The starting design is an antibody Fv directed at a bacterial addiction module toxin of the HicA family. Its heavy chain (HC) lies against a target helix and nearby loops, while its light chain (LC) reaches the adjoining strands. Every structure and binding outcome described here is predicted, not measured.

Target sequence: MAGYLRELKRLLTEAGCEYIRPGKGDHEIWRSPISNRHFTVDSGTKSRHTANETLKQAGLPKAF

Starting design: VH: EVQLVESGGGVVQPGGSLRLSCAASGFNFNYRAMSWIRQAPGKGLEWVSGIYLNDYLIYYRDSVKGRFTISRDNSRKTLYLQMNSLRAEDTAVYYCARLFYPYDDEGEEDYWGQGTTVTVSS VL: DIVMTQTPLSLPVTPGEPASISCRSNQDLTLESGNTYLEWYLQKPGQSPRLLIYKVSNRFSGVPDRFSGSGAGTDFTLRISRVEAEDVGVYYCMQKHNFTHTFGQGTKVDIK

A model of the two together, with the target as the first chain:
């Protein structure tokens, strides 16, 4: 697998997070019902660290 | 091939306990959202409980809170439902399910087991 | 609690005729994203339920195109354009708007 994006989005979606709108560049803006925050998902999420930081912003534990 | 096989059903008196198991195979069980759904004889479907991000998020329908406990054992690829203080209205077929959660219409299809029967009668 | 109400509860049909099932929510199911997580399931006699439609109108893989879903807000419809004998069973809508999912009561579709 070339990156972590597919699994990251599956975990986010199962936790009730949702895509809201495009962000700048290759980013997407999502919202978490857990953290009550909007956060950025990079369409090129290729590192474990970046994937886990995205989960943290969503109010979720590490999974990678 | 994905399989979900429930077991542990039986006949029990009101106030009794049962532990249901759901053996999973054919997919990566870790971190997958899993649910219990029940159907009383001749009645409709009723969602009971769900477990998400391993065991980080756990939810119950109100009528079973405090009596039922959902859990999982990833090393055994097994989902559990501990049912205590059983009542007649808990009589049902209990399904183990991995529901569908798509992003951009991608995702793995829903799978439901064949069910295990719980009968609560005096 | 989100309550899902289906009508009719019993729907006798003749093969080849259209059928329509209504599902109503006691609250608006539209999320900030604009998505609505409203699903339709079919339980054929003696079988476990299976997903037909997700997010109101998307047919799940392998579901025949005679099935279609529509609606928004609080009102949703499953339509079968030409009922076939294999379509008999009980149809359920289910909301996944929040983690405490709820089903409608079911609509039994049967041959007249």
């Amino acid at each position: 697998m070339a990156g972590y994006l597919r699994e990251l989005k599956r975990l986010l979606t199962e936790a009730g997070c949702e895509y809201i709108r495009p962000g700048k560049g290759d980013h997407e803006i999502w919202r978490s019902p857990i953290s009550n925050r909007h956060f950025t998902v990079d369409s090129g999420t290729k590192s474990r660290h970046t994937a886990n930081e995205t989960l943290k912003q969503a109010g979720l534990p590490k999974a990678f | 091939e994905v399989q979900l096989v429930e077991s542990g059903g039986g006949v029990v008196q009101p106030g009794g306990s049962l532990r249901l198991s759901c053996a999973a195979s054919g997919f990566n069980f870790n971190y997958r959202a899993m649910s219990w759904i029940r159907q009383a004889p001749g009645k409709g479907l009723e969602w009971v409980s769900g477990i998400y991000l391993n065991d980080y998020l756990i939810y119950y329908r109100d009528s079973v809170k405090g009596r039922f406990t959902i859990s999982r054992d990833n090393s055994r690829k097994t989902l559990y439902l501990q049912m205590n203080s059983l009542r007649a209205e808990d009589t049902a077929v209990y399904y183990c399910a991995r529901l569908f959660y798509p992003y951009d219409d991608e995702g793995e299809e829903d799978y439901w087991g064949q069910g295990t029967t719980v009968t609560v009668s005096s | 609690d989100i309550v899902m109400t289906q009508t009719p509860l019993s729907l006798p049909v003749t093969p080849g005729e259209p059928a329509s099932i209504s599902c109503r929510s006691n609250q608006d199911l539209t999320l900030e994203s604009g998505n609505t997580y409203l699903e339709w399931y079919l339980q054929k006699p003696g079988q476990s339920p299976r997903l037909l439609i997700y997010k109101v109108s998307n047919r799940f893989s392998g579901v025949p195109d005679r099935f279609s879903g529509s609606g928004a807000g609080t009102d949703f419809t499953l339509r079968i354009s030409r009922v076939e004998a294999e379509d008999v069973g009980v149809y359920y809508c289910m909301q996944k708007h929040n983690f405490t999912h709820t089903f409608g009561q079911g609509t039994k579709v049967d041959i007249k």

Numbering is sequential along each chain, and residues without an HC or LC label belong to the target. CDR-H1 and CDR-H3 flank the helical face carrying R6, K9, R10 and E14, and CDR-H2 covers a nonpolar patch formed by A15, I34, L60 and P61. CDR-L1 gathers around E18, with LC E32 extending to I20, R31 and H38.

## Round 1: HC A33P and LC L31A

HC A33 rests against E14 and hydrogen-bonds to it through the backbone, while LC L31 leans on E18. With both mutated, computed binding goes down sharply, and no reliable complex emerges. Proline has no backbone NH to donate, a plausible cause, although shortening the leucine may also contribute.

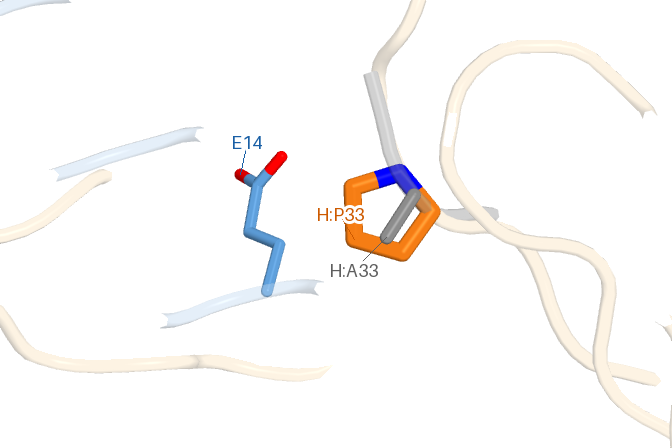
HC A33P is shown near E14, with the old side chain gray, the new one orange and the target's residue blue. Each close-up shows one of several predicted models, with close polar atoms joined by dashes; the discussion ignores those that don't recur across predictions.

## Round 2: HC R32F and LC L31I

HC R32 lies against R10 despite their shared positive charge, and LC L31 contacts E18. The modelled interaction gets much weaker. The binder's placement becomes too uncertain to read contacts from, so neither the aromatic ring nor the branched isoleucine can be singled out.

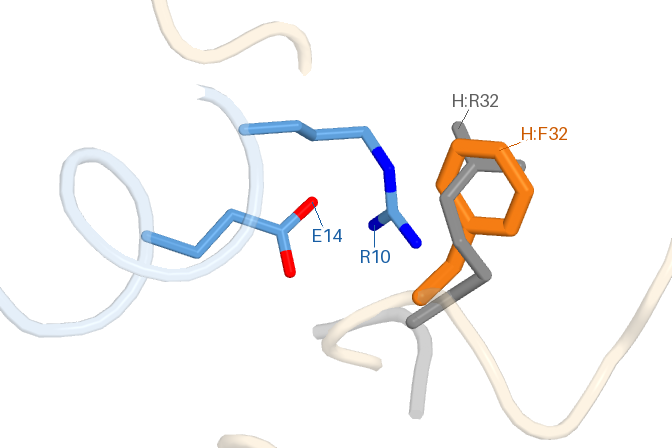
HC R32F is shown with R10 and E14, the variant overlaid on the earlier design's pose.

## Round 3: HC Y56F/Y103F

HC Y56 touches P61 and hydrogen-bonds to the G59 backbone; HC Y103 touches and hydrogen-bonds to K9. Removing both hydroxyls makes computed binding go up, and the pair is carried forward. HC F56 now covers L60 and P61, and HC F103 spreads across R6, K9, R10 and T13, although HC E106 loses its salt bridge to R6. Broader nonpolar contact, including with the carbon stems of the basic side chains, seems to outweigh the lost polar bonds.

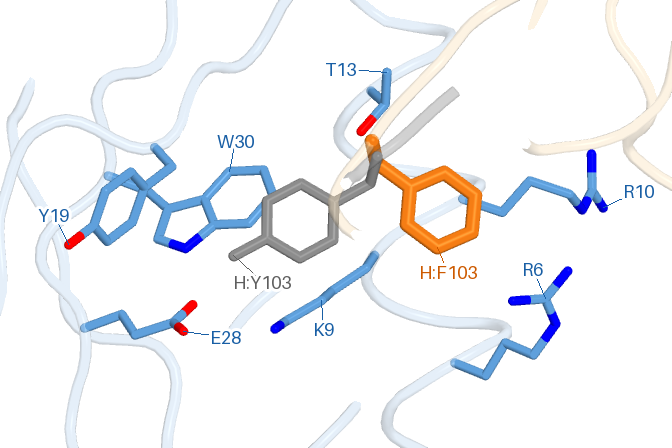
HC Y103F is shown among R6, K9, R10 and T13.

## Round 4: HC Y31S/L57V

In the best design so far, HC Y31 contacts L11 and A63, and HC L57 contacts A15 and I34. Computed binding drops steeply with the smaller residues. HC S31 finds a hydrogen bond to R10, but HC V57 makes no lasting contact, and packing by HC R32, HC A33 and HC F56 erodes. Both side chains probably need more reach to keep the loops seated.

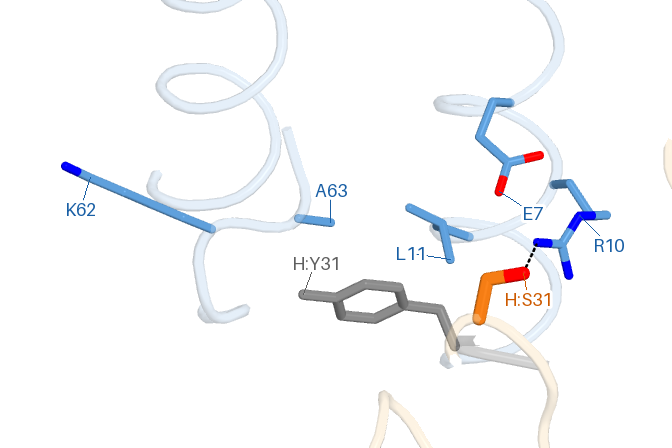
HC Y31S is shown near R10, L11 and A63.

## Round 5: HC Y31S/F103W

The same serine replaces the ring against L11 and A63, while tryptophan replaces HC F103 along R6, K9, R10 and T13. The modelled interaction gets weaker. HC S31 only grazes E14, HC W103 shifts toward T13 and E14, and HC R32 loses both its contact with R10 and a salt bridge it had formed with E14. The larger ring may fit the helix poorly, though the serine could equally be responsible.

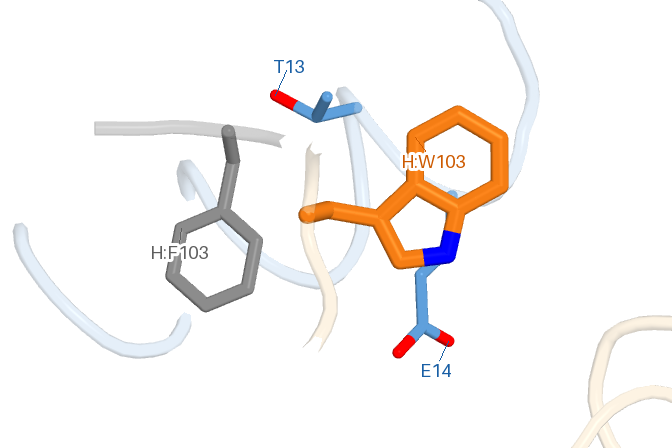
HC F103W is shown with T13 and E14, the old binder superimposed on the new pose.

## Round 6: HC F103Y and LC F99H

HC F103, lying along the helix, reverts to tyrosine, and LC F99, against A15, P33 and I34, becomes histidine. Computed binding is essentially unchanged, and neither mutation is kept. HC Y103 touches only K9, while LC H99 exchanges its packing for a hydrogen bond to the A15 backbone. That bond may offset the lost surface.

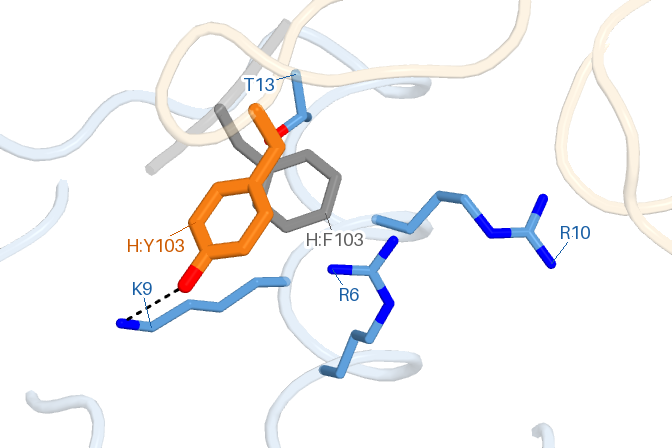
HC F103Y is shown beside R6, K9, R10 and T13.

## Round 7: HC P102H and LC S33H

HC P102 only brushes T13, whereas LC S33 sits against E18 and hydrogen-bonds to it. With histidine at both sites, computed binding goes down. HC H102 remains peripheral, and LC H33 moves onto I20. HC L53 gains P61, but LC E32 loses I20 and H38, and LC Y37 loses its packing against E18. The bulkier residue appears to unsettle CDR-L1.

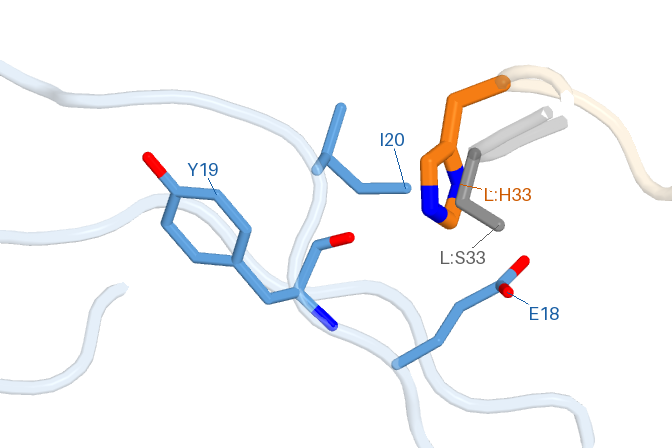
LC S33H is shown beside E18, Y19 and I20.

## Round 8: HC R32S and LC N35F

HC R32 lies against R10 and forms a salt bridge with E14; LC N35 hydrogen-bonds to E18. The modelled interaction weakens greatly, leaving no dependable pose. Removing a polar partner from both glutamates at once may be the cause, but there are no contacts to confirm it.

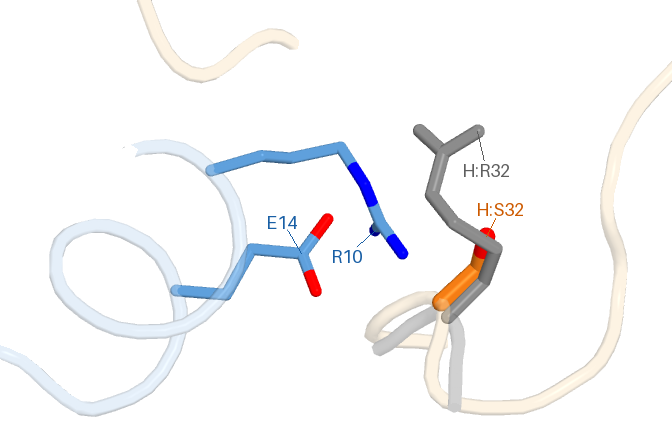
HC R32S is shown near R10 and E14.

## Round 9: HC Y52I/Y101F

HC Y52 makes only glancing contact with E14, and HC Y101 rests against it. The modelled interaction gets stronger, making this the best design so far. HC I52 settles on A15, HC F101 touches T13 as well as E14, and LC F99 gains G16. Together, the nonpolar replacements seem to fit more closely around the end of the helix.

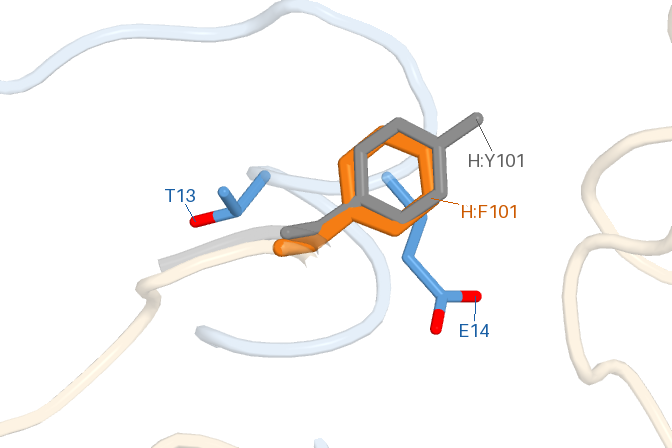
HC Y101F is shown with T13 and E14.

## Round 10: HC F101R and LC S33I

HC F101 covers T13 and E14, and LC S33 hydrogen-bonds to E18. Replacing them sends computed binding far down. HC R101 touches E14 without forming a salt bridge, and LC I33 shifts to I20. Despite minor gains elsewhere, the HC R32 salt bridge disappears, as does packing of HC A33 on E14 and HC I52 on A15. Extra positive charge may disturb an already occupied site, while isoleucine cannot replace the serine's hydrogen bond.

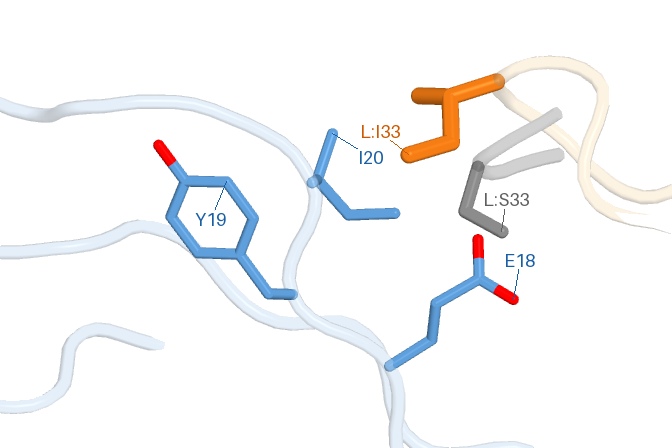
LC S33I is shown alongside E18, Y19 and I20.

## Round 11: HC R32T/E106Q

HC R32 pairs with E14 while sitting close to the like-charged R10, and HC E106 has no persistent contact by this stage. Computed binding stays about level, so the pair is not retained. HC T32 hydrogen-bonds to R10 and HC Q106 touches R6, while HC R98 comes near R10. The arginine at HC 32 is therefore replaceable in this setting, perhaps because the new contacts compensate for its salt bridge.

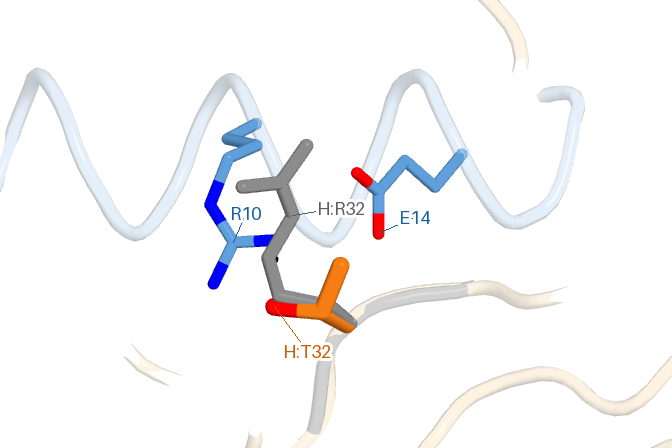
HC R32T is shown next to R10 and E14.

## Round 12: HC F101K and LC S33V

Lysine replaces HC F101 over T13 and E14, and valine replaces LC S33 at E18. The modelled interaction becomes much weaker. HC K101 hardly reaches the helix, LC V33 moves to I20, and the same HC contacts with E14 and A15 vanish as in round 10. The repetition suggests a shared cause, but cannot separate the added charge from the missing hydroxyl.

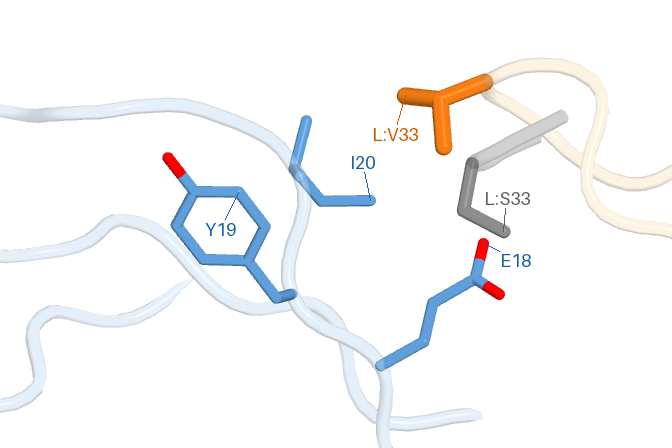
LC S33V is shown near E18, Y19 and I20.

## Round 13: HC A33N/L57M

HC A33 has its backbone hydrogen bond and packing with E14, and HC L57 lies on A15 and I34. Computed binding goes down. HC M57 preserves the leucine's contacts, whereas HC N33 hydrogen-bonds to the E14 backbone but no longer nestles against that residue. HC R32, HC I52 and LC F99 also lose contacts, suggesting that asparagine crowds a tight spot, though methionine is not cleared.

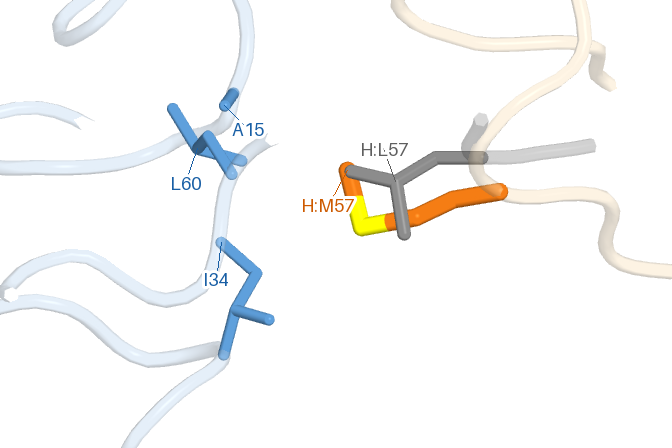
HC L57M is shown with A15, I34 and L60.

## Round 14: HC R32N/D104Y

HC R32 touches R10 and pairs with E14, while HC D104 now forms a salt bridge with R6. These mutations produce a large fall in computed binding. HC N32 only skims R10 and E14, and HC Y104 lies against R6 and K9. HC F103 loses R6, and HC I52 loses A15. The new ring apparently cannot make up for both salt bridges and the disturbed packing.

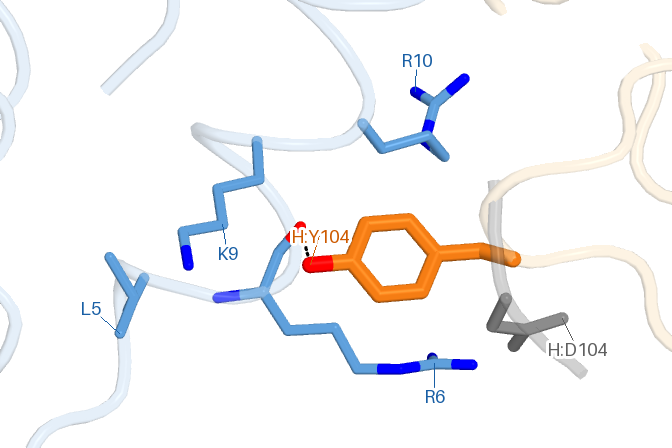
HC D104Y is shown near R6, K9 and R10, with the old binder overlaid on the new pose.

## Round 15: HC Y31F/F103H

HC Y31 contacts A63, and HC F103 spans R6, K9, R10 and T13. The modelled interaction gets weaker. HC F31 keeps A63, but HC H103 retains only R10 and T13, and HC F101 loses T13. Polar histidine may cover this surface less well, although a role for the missing HC 31 hydroxyl cannot be excluded.

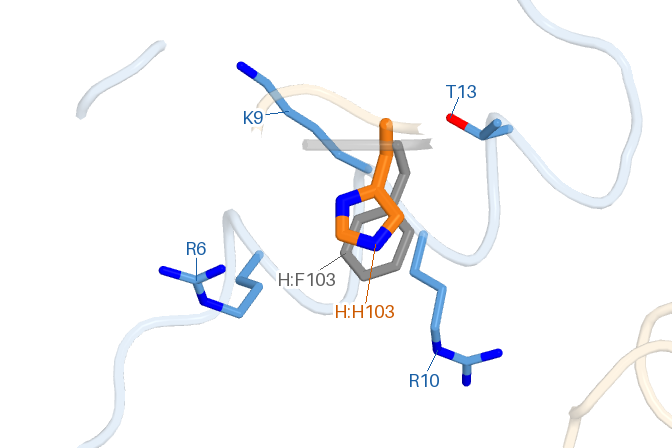
HC F103H is shown among R6, K9, R10 and T13.

## Round 16: HC F103V and LC Y37K

HC F103 lies across the helix from R6 to T13, and LC Y37 touches and hydrogen-bonds to E18. Computed binding goes up, and both mutations are kept. HC V103 holds K9, R10 and T13, LC K37 just grazes G16, and HC D104 loses its salt bridge to R6. The contacts do not explain the gain, though they suggest that HC 103 needs no aromatic ring.

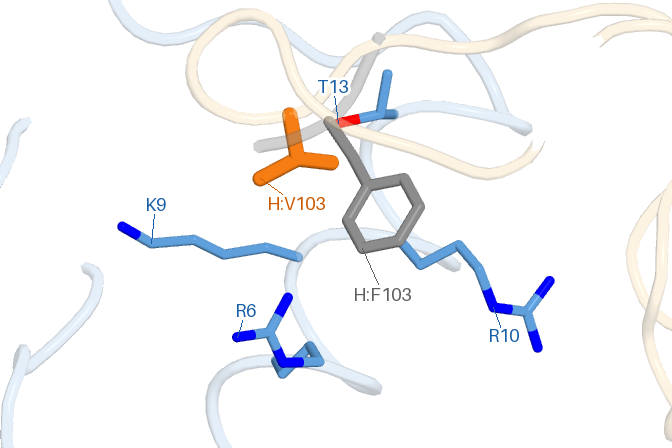
HC F103V is shown against R6, K9, R10 and T13.

## What the predictions favor

The best design overall carries HC Y52I/Y56F/Y101F/Y103V and LC Y37K. Its computed binding is far stronger than that of the start, and its interface is confidently predicted.

Final design: VH: EVQLVESGGGVVQPGGSLRLSCAASGFNFNYRAMSWIRQAPGKGLEWVSGIILNDFLIYYRDSVKGRFTISRDNSRKTLYLQMNSLRAEDTAVYYCARLFFPVDDEGEEDYWGQGTTVTVSS VL: DIVMTQTPLSLPVTPGEPASISCRSNQDLTLESGNTKLEWYLQKPGQSPRLLIYKVSNRFSGVPDRFSGSGAGTDFTLRISRVEAEDVGVYYCMQKHNFTHTFGQGTKVDIK

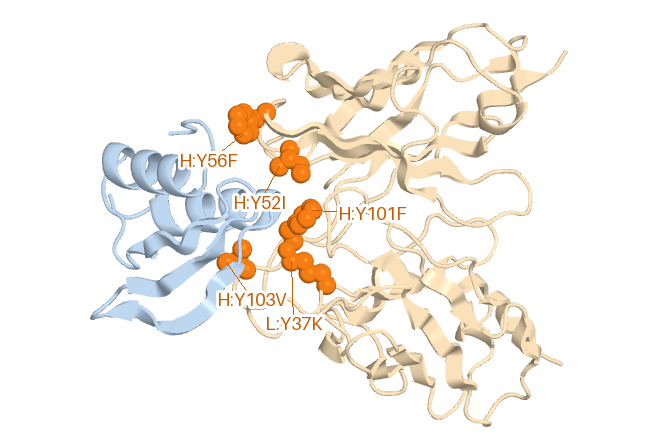
The whole final complex is shown with the target pale blue, the binder pale orange and the side chains that differ from the start as orange spheres.

Because mutations came in pairs, individual preferences remain inferences. The predictions favor nonpolar coverage of the helix and its neighboring patch: phenylalanine at HC 101 against E14, and valine or phenylalanine at HC 103 along K9, R10 and T13. In CDR-H2, HC I52 and HC L57 cover A15, while HC L53 and HC F56 cover L60 and P61. HC Y31 adds L11 and A63, and LC F99 reaches P33 and I34.

The favored polar contacts center on the target's glutamates. E14 is served by a small HC A33 with a free backbone NH and by HC R32, although threonine is tolerated there alongside HC E106Q. E18 is served by the small hydroxyl side chain of LC S33, with LC L31 beside it and LC E32 engaging R31 and H38. The best design does without a salt bridge to R6.

The predictions argue against proline or asparagine at HC 33, positive charge at HC 101, tryptophan or histidine at HC 103, larger residues at LC 33, and trimming the side chains at HC 31 and HC 57.